Designing a nanobody against a cyanobacterial DUF1257 protein

The surface covered by this nanobody combines helices from the latter half of the target, a DUF1257 domain-containing protein from Cyanophyceae, with a strand and loops near its N-terminus. All structures here come from models, and the effects on binding are predicted by evaluating those modelled interfaces, not measured.

Target sequence: MSHFQTLRSKLTDIELLKTCLRELGITVQTNTEVRGAGCQRIQADVVAVLEGGYDIGWSRNPNGSLDLVADLWGVASKHNIAELMSSINQKYMLNKTLTAIQQPGLQHARVQVMMQS

Starting nanobody: QVQLQESGGGLVQPGGSLTLSCAASGYTDSILSMGWFRQAPGKENEGVAAIDVSSGSTTYADSVKGRFTISRDNAKDTVYLRMNSLKPEDTAIYYCASLVLDAPYGLPLFYWGQGTQVTVSS

Predicted complex (target, then binder):
Amino acid sequence: MSHFQTLRSKLTDIELLKTCLRELGITVQTNTEVRGAGCQRIQADVVAVLEGGYDIGWSRNPNGSLDLVADLWGVASKHNIAELMSSINQKYMLNKTLTAIQQPGLQHARVQVMMQS
Amino acid sequence: QVQLQESGGGLVQPGGSLTLSCAASGYTDSILSMGWFRQAPGKENEGVAAIDVSSGSTTYADSVKGRFTISRDNAKDTVYLRMNSLKPEDTAIYYCASLVLDAPYGLPLFYWGQGTQVTVSS
């Protein structure tokens, strides 16, 4: 059954999202179609290519936020979507923190603060 | 978060009809869509029908189109699955599910009911 959803997310960094998906072992494609039921397709900026014929996509809004685009009922029929979404969110938040630590000029100060208990 | 309670399952003869219901409680304002999955012993989980809360748009598995109808009572956060022309292959545990948006992270989550058995036997 096909039921495409478009959901506003709190994610804003599409390059970080791609990195997180790859680190989770998920095949990433860009500027391509999200697979839904049958022949239904919707364009997205980043696509997490999943087994079972349903994908999850994200597209950038003009305000900088990312919309999630997927046939989520189809995805849920093939995957544990709660585990998948939790893993993506946890990886994203961790990598966002690590990227901030790697900023030039602040690395030593932030690393020392975060390594202190 | 969201709790789902199914009811209406039972034993029915082929060609018969049955209506399942699913009542949602808790943080129901975050529900984006509701629907039904089913699982027969030894088979994969199968999406059956879903209804979008805001638009009322419905979708069905090909195997149930024309026989099953999903509807929603907007006032009570309750969805119904009217099942007509039941066949032995419709025998399964039917699980209500709700798709919600987890507001802190903006990520979709599914909540599941405990399931209700539907048995179609000749």

Both chains are numbered sequentially, without an antibody numbering scheme. At the start, the binder's CDR3 lies across the target's strand and helices, CDR1 and CDR2 reach the N-terminal segment and target W73, and framework E44 forms a salt bridge with target K78. Each variant is compared with the template, the best design so far.

1. What does L99G do in CDR3? The variant is predicted to bind far worse. Binder L99 packs against target Q5 and L72, and with glycine no reliable pose emerges. Removing the side chain probably leaves a gap between strand and helix, and may also loosen the loop.

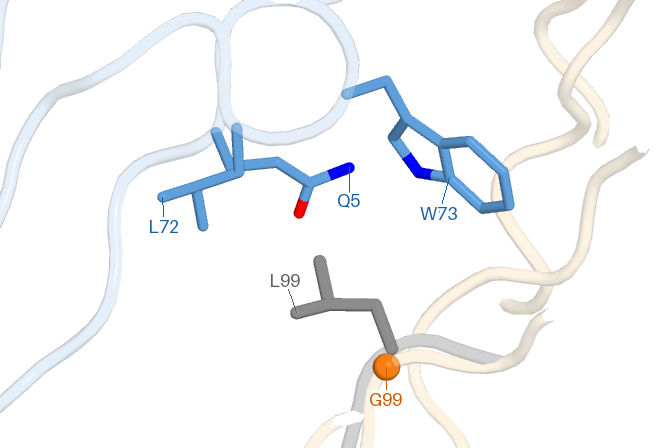
L99G on the template's pose near target Q5, L72 and W73, with the old side chain gray, the new residue orange and target residues blue. Each close-up shows one of several predicted models, with close polar atoms joined by dashes; the text follows the consensus of the predictions, so the two can differ.

2. How does the pair I51H/P108I fare? Predicted affinity falls sharply. Binder I51 in CDR2 has no consistent target contact, whereas P108 in CDR3 nestles among target L7, L68, L72 and M85. The variant has no dependable pose. Losing proline's compact ring could spoil that fit, but histidine could also disturb the nanobody itself, so neither mutation can be singled out.

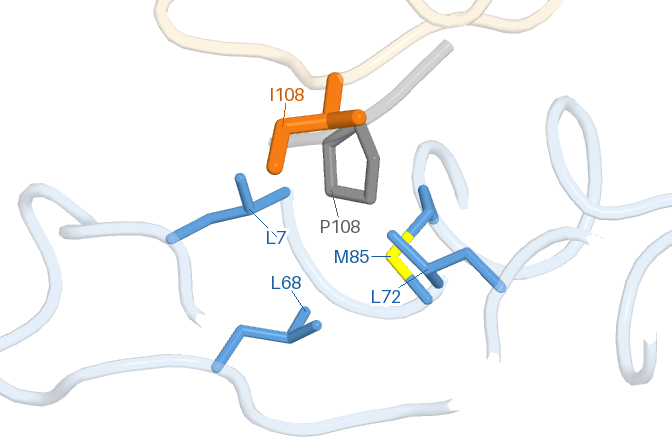
P108I placed on the template's pose, with target L7, L68, L72 and M85.

3. What about an aromatic ring at position 99, with L99F? This ranks worse. Leucine's packing on target Q5 and L72 gives way to an uncertain pose. Taken with the glycine variant, this suggests a space suited to a medium aliphatic side chain, where extra bulk costs less than an empty site.

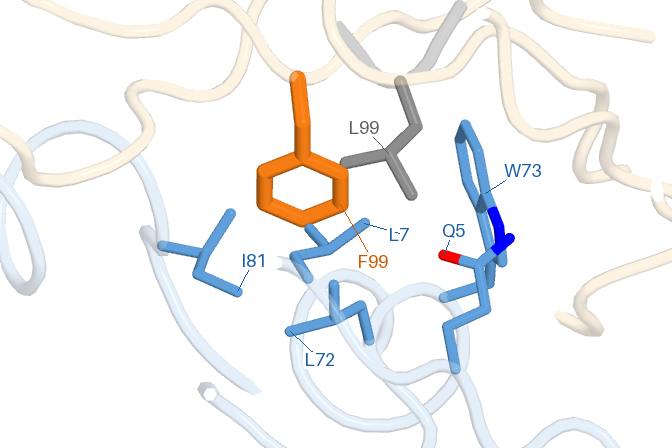
L99F with target Q5, L7, L72, W73 and I81.

4. How does CDR1 respond to L32M? The calculation disfavors it. Binder L32 rests against L7 on the target's strand, and the methionine variant cannot be placed with confidence. Both side chains are hydrophobic, so leucine's branched, less flexible shape may be what matters.

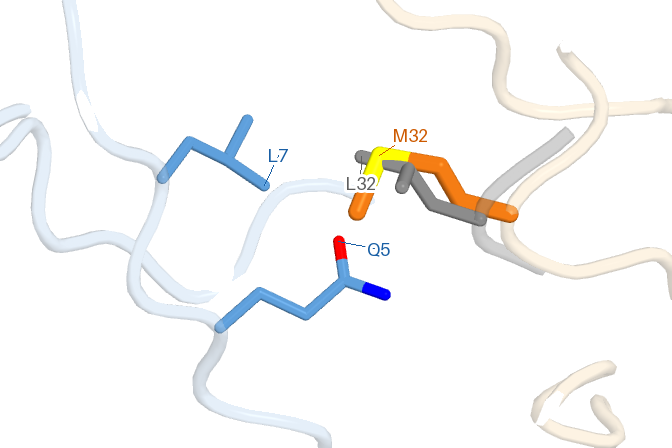
L32M beside target Q5 and L7.

5. What happens with G35Y, also in CDR1? It is predicted to be damaging. The glycine only grazes target W73, and the tyrosine variant yields no trustworthy pose. A large, rigid ring may be hard to accommodate next to the tryptophan.

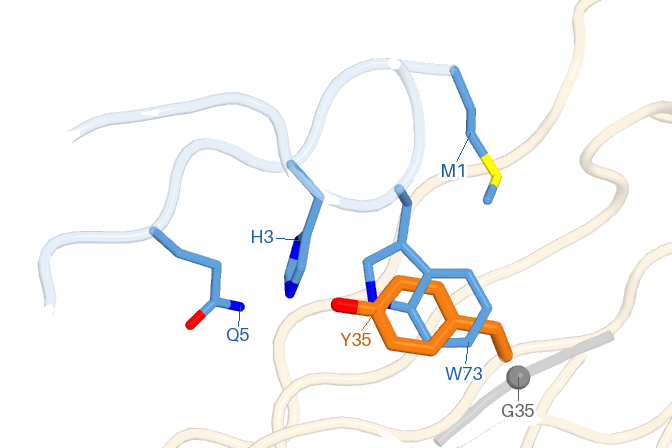
G35Y set on the template's pose, with target M1, H3, Q5 and W73.

6. What is the effect of T59N in CDR2? It is predicted to be tolerated, with essentially no change. Asparagine packs on target M1 and H3 just as threonine does, so either small polar residue seems to serve here. The template keeps threonine.

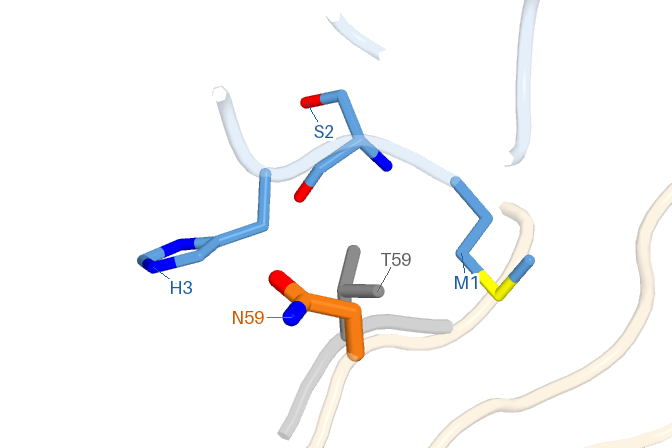
T59N next to target M1, S2 and H3.

7. Does P104R alter binding? Predicted affinity stays about level. Proline and arginine alike only brush target K10, which suggests that this CDR3 position lies at the edge of the interface, where even a like charge can stay out of the way. The mutation is not kept.

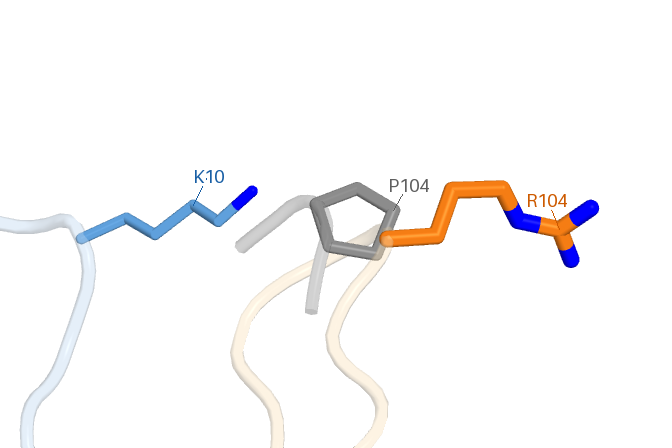
P104R near target K10.

8. What does G106M bring to CDR3? The variant is predicted to bind far better and becomes the template. Glycine hardly reaches the target loop of R8, S9 and K10, while methionine packs along it. Arginine and lysine have long hydrocarbon stems beneath their charges, and a flexible nonpolar side chain can plausibly settle against them.

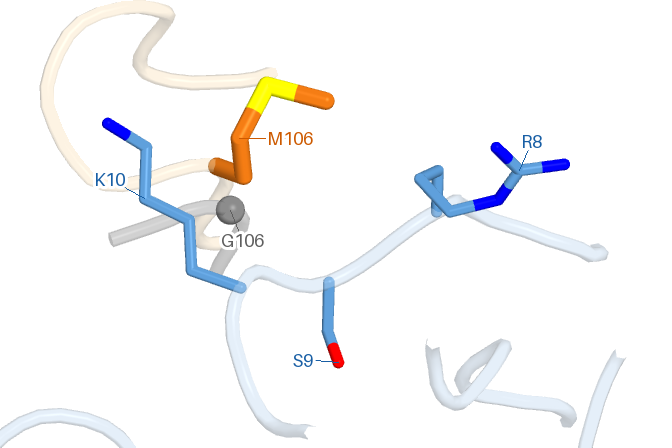
G106M alongside target R8, S9 and K10.

9. How does F110L fare in CDR3? It ranks far worse. Binder F110 sits among target L72, W73, A76 and I81, and with leucine the pose becomes unreliable. The smaller side chain probably cannot span this hydrophobic patch as the ring does.

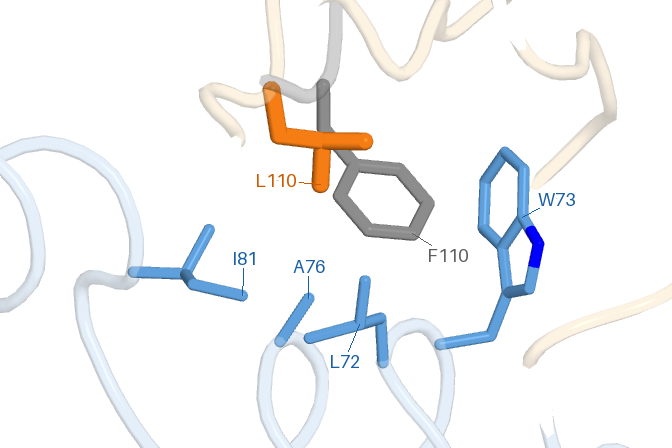
F110L with target L72, W73, A76 and I81.

10. What follows from D52L in CDR2? The calculation strongly disfavors it. Binder D52 makes only glancing contact with target H3 and Q5, yet the leucine variant has no convincing pose. Such light contacts do not explain the loss, though aspartate may help shape its own loop.

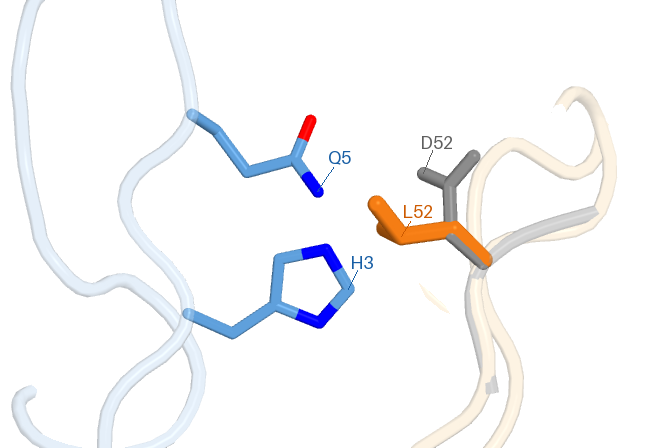
D52L laid onto the template's pose, near target H3 and Q5.

11. What does Y105E change in CDR3? Predicted affinity rises, and the mutation is carried forward. Tyrosine merely skims target K10, whereas glutamate forms a hydrogen bond with N89 on a target helix. That polar contact appears to outweigh the loss of packing between binder M106 and target S9.

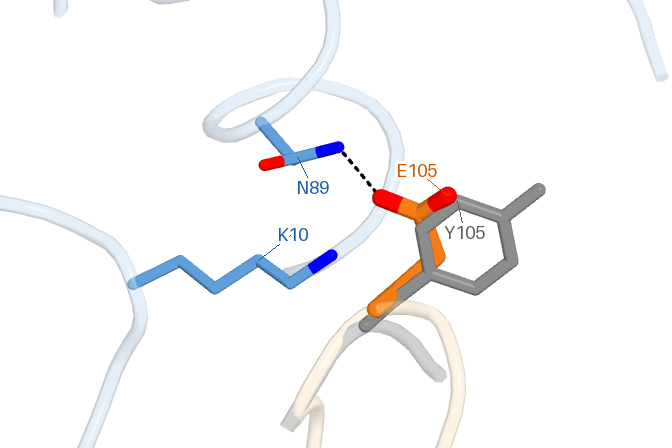
Y105E with target K10 and N89.

12. Does the branching of a CDR3 side chain matter in L107I? The variant ranks about the same, so leucine stays. Isoleucine keeps the contact with target N89 and adds M85. Elsewhere, binder T59 gains target S2 while binder P108 loses target L68, and these shifts may roughly cancel.

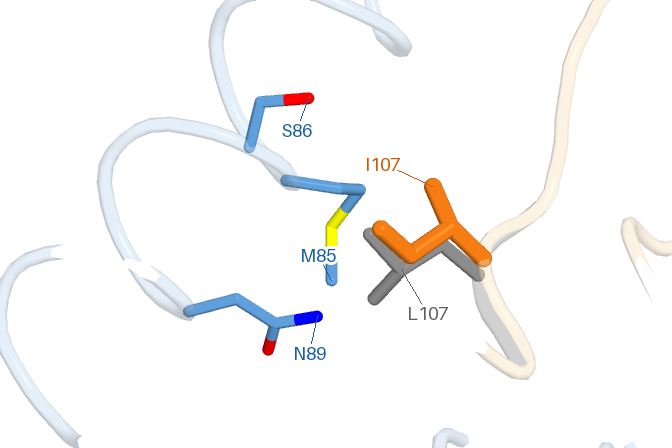
L107I beside target M85, S86 and N89.

13. What is the effect of L101Y in CDR3? It is predicted to be advantageous and joins the template. Leucine scarcely meets target L7, but tyrosine packs on it and forms a hydrogen bond to the backbone of target R8. Binder E105 also gains a salt bridge with target K10, and M106 regains target S9, although L107 loses target N89. Tyrosine seems to suit a spot where a nonpolar side chain adjoins exposed backbone.

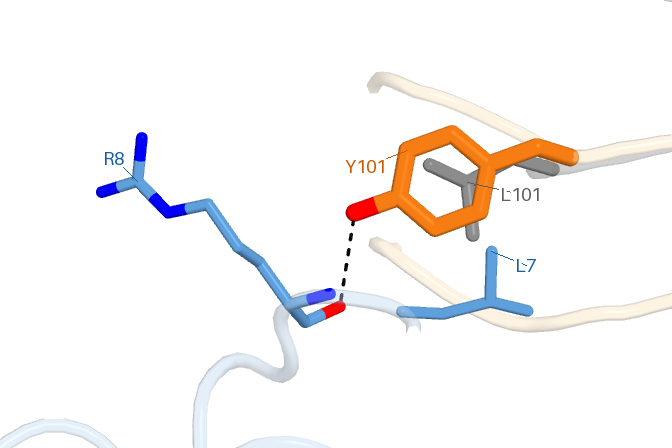
L101Y with target L7 and R8.

14. What does F110L do in the present template? It is again predicted to bind far worse. Where phenylalanine covers target L72, W73, A76 and I81, leucine makes only faint contact with A76. Binder L109 also loses target A82, and new packing of L99 on target W73 evidently does not compensate. This supports the idea that the patch needs the larger side chain.

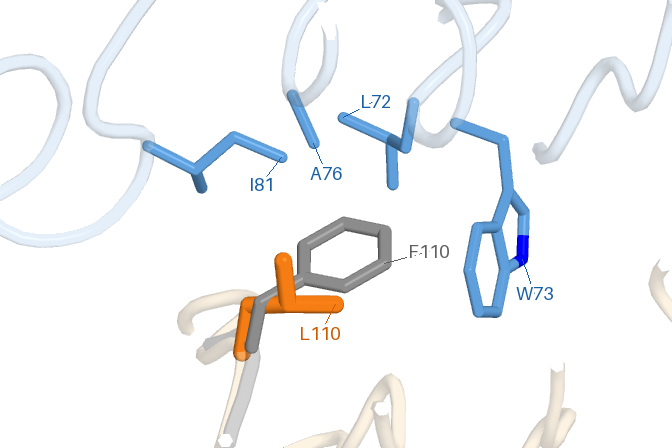
F110L in this template, with target L72, W73, A76 and I81.

15. What happens when Y101F removes the tyrosine's hydroxyl? Predicted affinity falls steeply. Phenylalanine packs on target L7 and R8 but cannot make the hydrogen bond to the R8 backbone, and binder T59 loses target H3. Since both leucine and phenylalanine rank below tyrosine, the hydroxyl is probably the key feature.

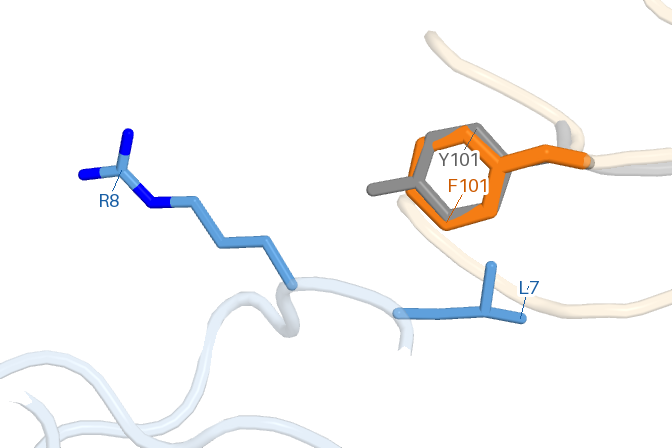
Y101F next to target L7 and R8.

16. How does M106D fare beside the target's basic loop? It ranks far worse. Aspartate keeps methionine's contacts with target S9 and K10 but loses R8, and forms no salt bridge. The backbones of binder residues 105 and 106 gain hydrogen bonds to target N89, and that of A103 to target K10. However, the salt bridge from binder E105 to K10 disappears, and P108 trades target L68 for I81. As the glycine comparison also suggests, long nonpolar reach seems to be what counts here.

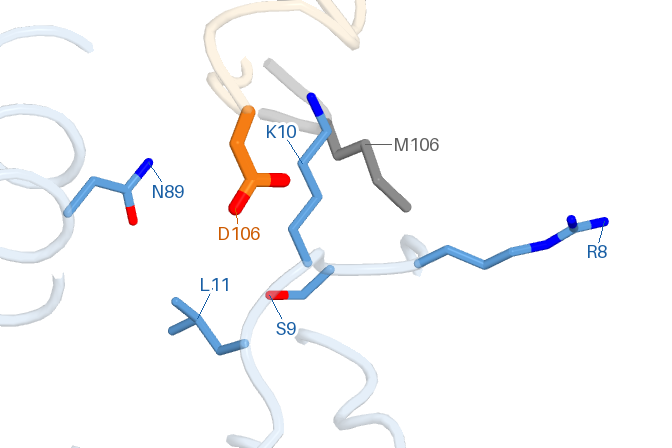
M106D with target R8, S9, K10, L11 and N89.

17. What does S33E/G35M do in CDR1? The pair is favored by the calculation and is kept. Serine's hydrogen bond to target W73 is replaced by glutamate's bonds to target H3 and Q5, while methionine, like glycine, only grazes W73. The pose shifts: binder E44, T59 and L99 gain packing on target K78, W73 and L7, respectively, while F37, A50 and T59 lose S77, W73 and M1. The new hydrogen bonds may help, but neither mutation is tested alone, so the credit cannot be divided.

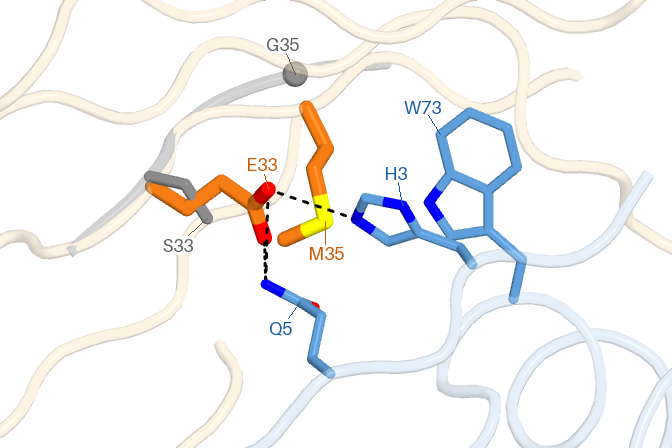
S33E/G35M, with the previous binder laid onto the new pose, near target H3, Q5 and W73.

The best design overall carries S33E/G35M/L101Y/Y105E/M106 in place of the starting residues, the last from G106M. It is predicted to bind far better than the starting nanobody, with a confidently modelled interface.

Final nanobody: QVQLQESGGGLVQPGGSLTLSCAASGYTDSILEMMWFRQAPGKENEGVAAIDVSSGSTTYADSVKGRFTISRDNAKDTVYLRMNSLKPEDTAIYYCASLVYDAPEMLPLFYWGQGTQVTVSS

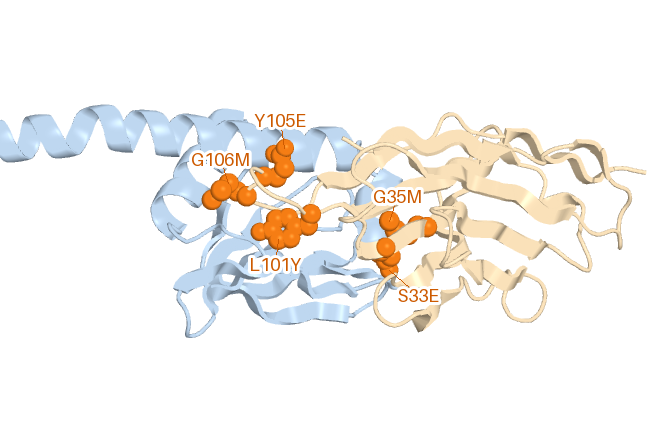
The final complex, with the target pale blue, the binder pale orange and side chains that differ from the start as orange spheres.

What does this target want from a binder? The predictions favor a CDR3 that combines hydrophobic packing with well-placed hydrogen bonds. Position 106 favors long, nonpolar methionine, which in the final pose packs on target K10, Y92 and M93. Position 101 favors tyrosine, whose hydrogen bond now goes to the backbone of target K10, and position 105 favors glutamate, bonded to target N89. Phenylalanine at 110 finishes against target I81 and A82, and leucine at 99 against L7. Binder L107 and L109 cover the helix around target M85 and N89, with P108 on target L7.

Outside CDR3, the calculation favors E33 together with M35, the glutamate reaching target H3 and Q5. Framework F37 and E44 keep their contacts with target W73 and K78, respectively, though neither is varied. The mutations T59N, P104R and L107I are predicted to make little difference.

The predictions argue against shrinking F110, removing the hydroxyl of Y101, putting glycine or aspartate at 106, or replacing L99 with glycine or phenylalanine. They also disfavor L32M, G35Y, D52L and the pair I51H/P108I.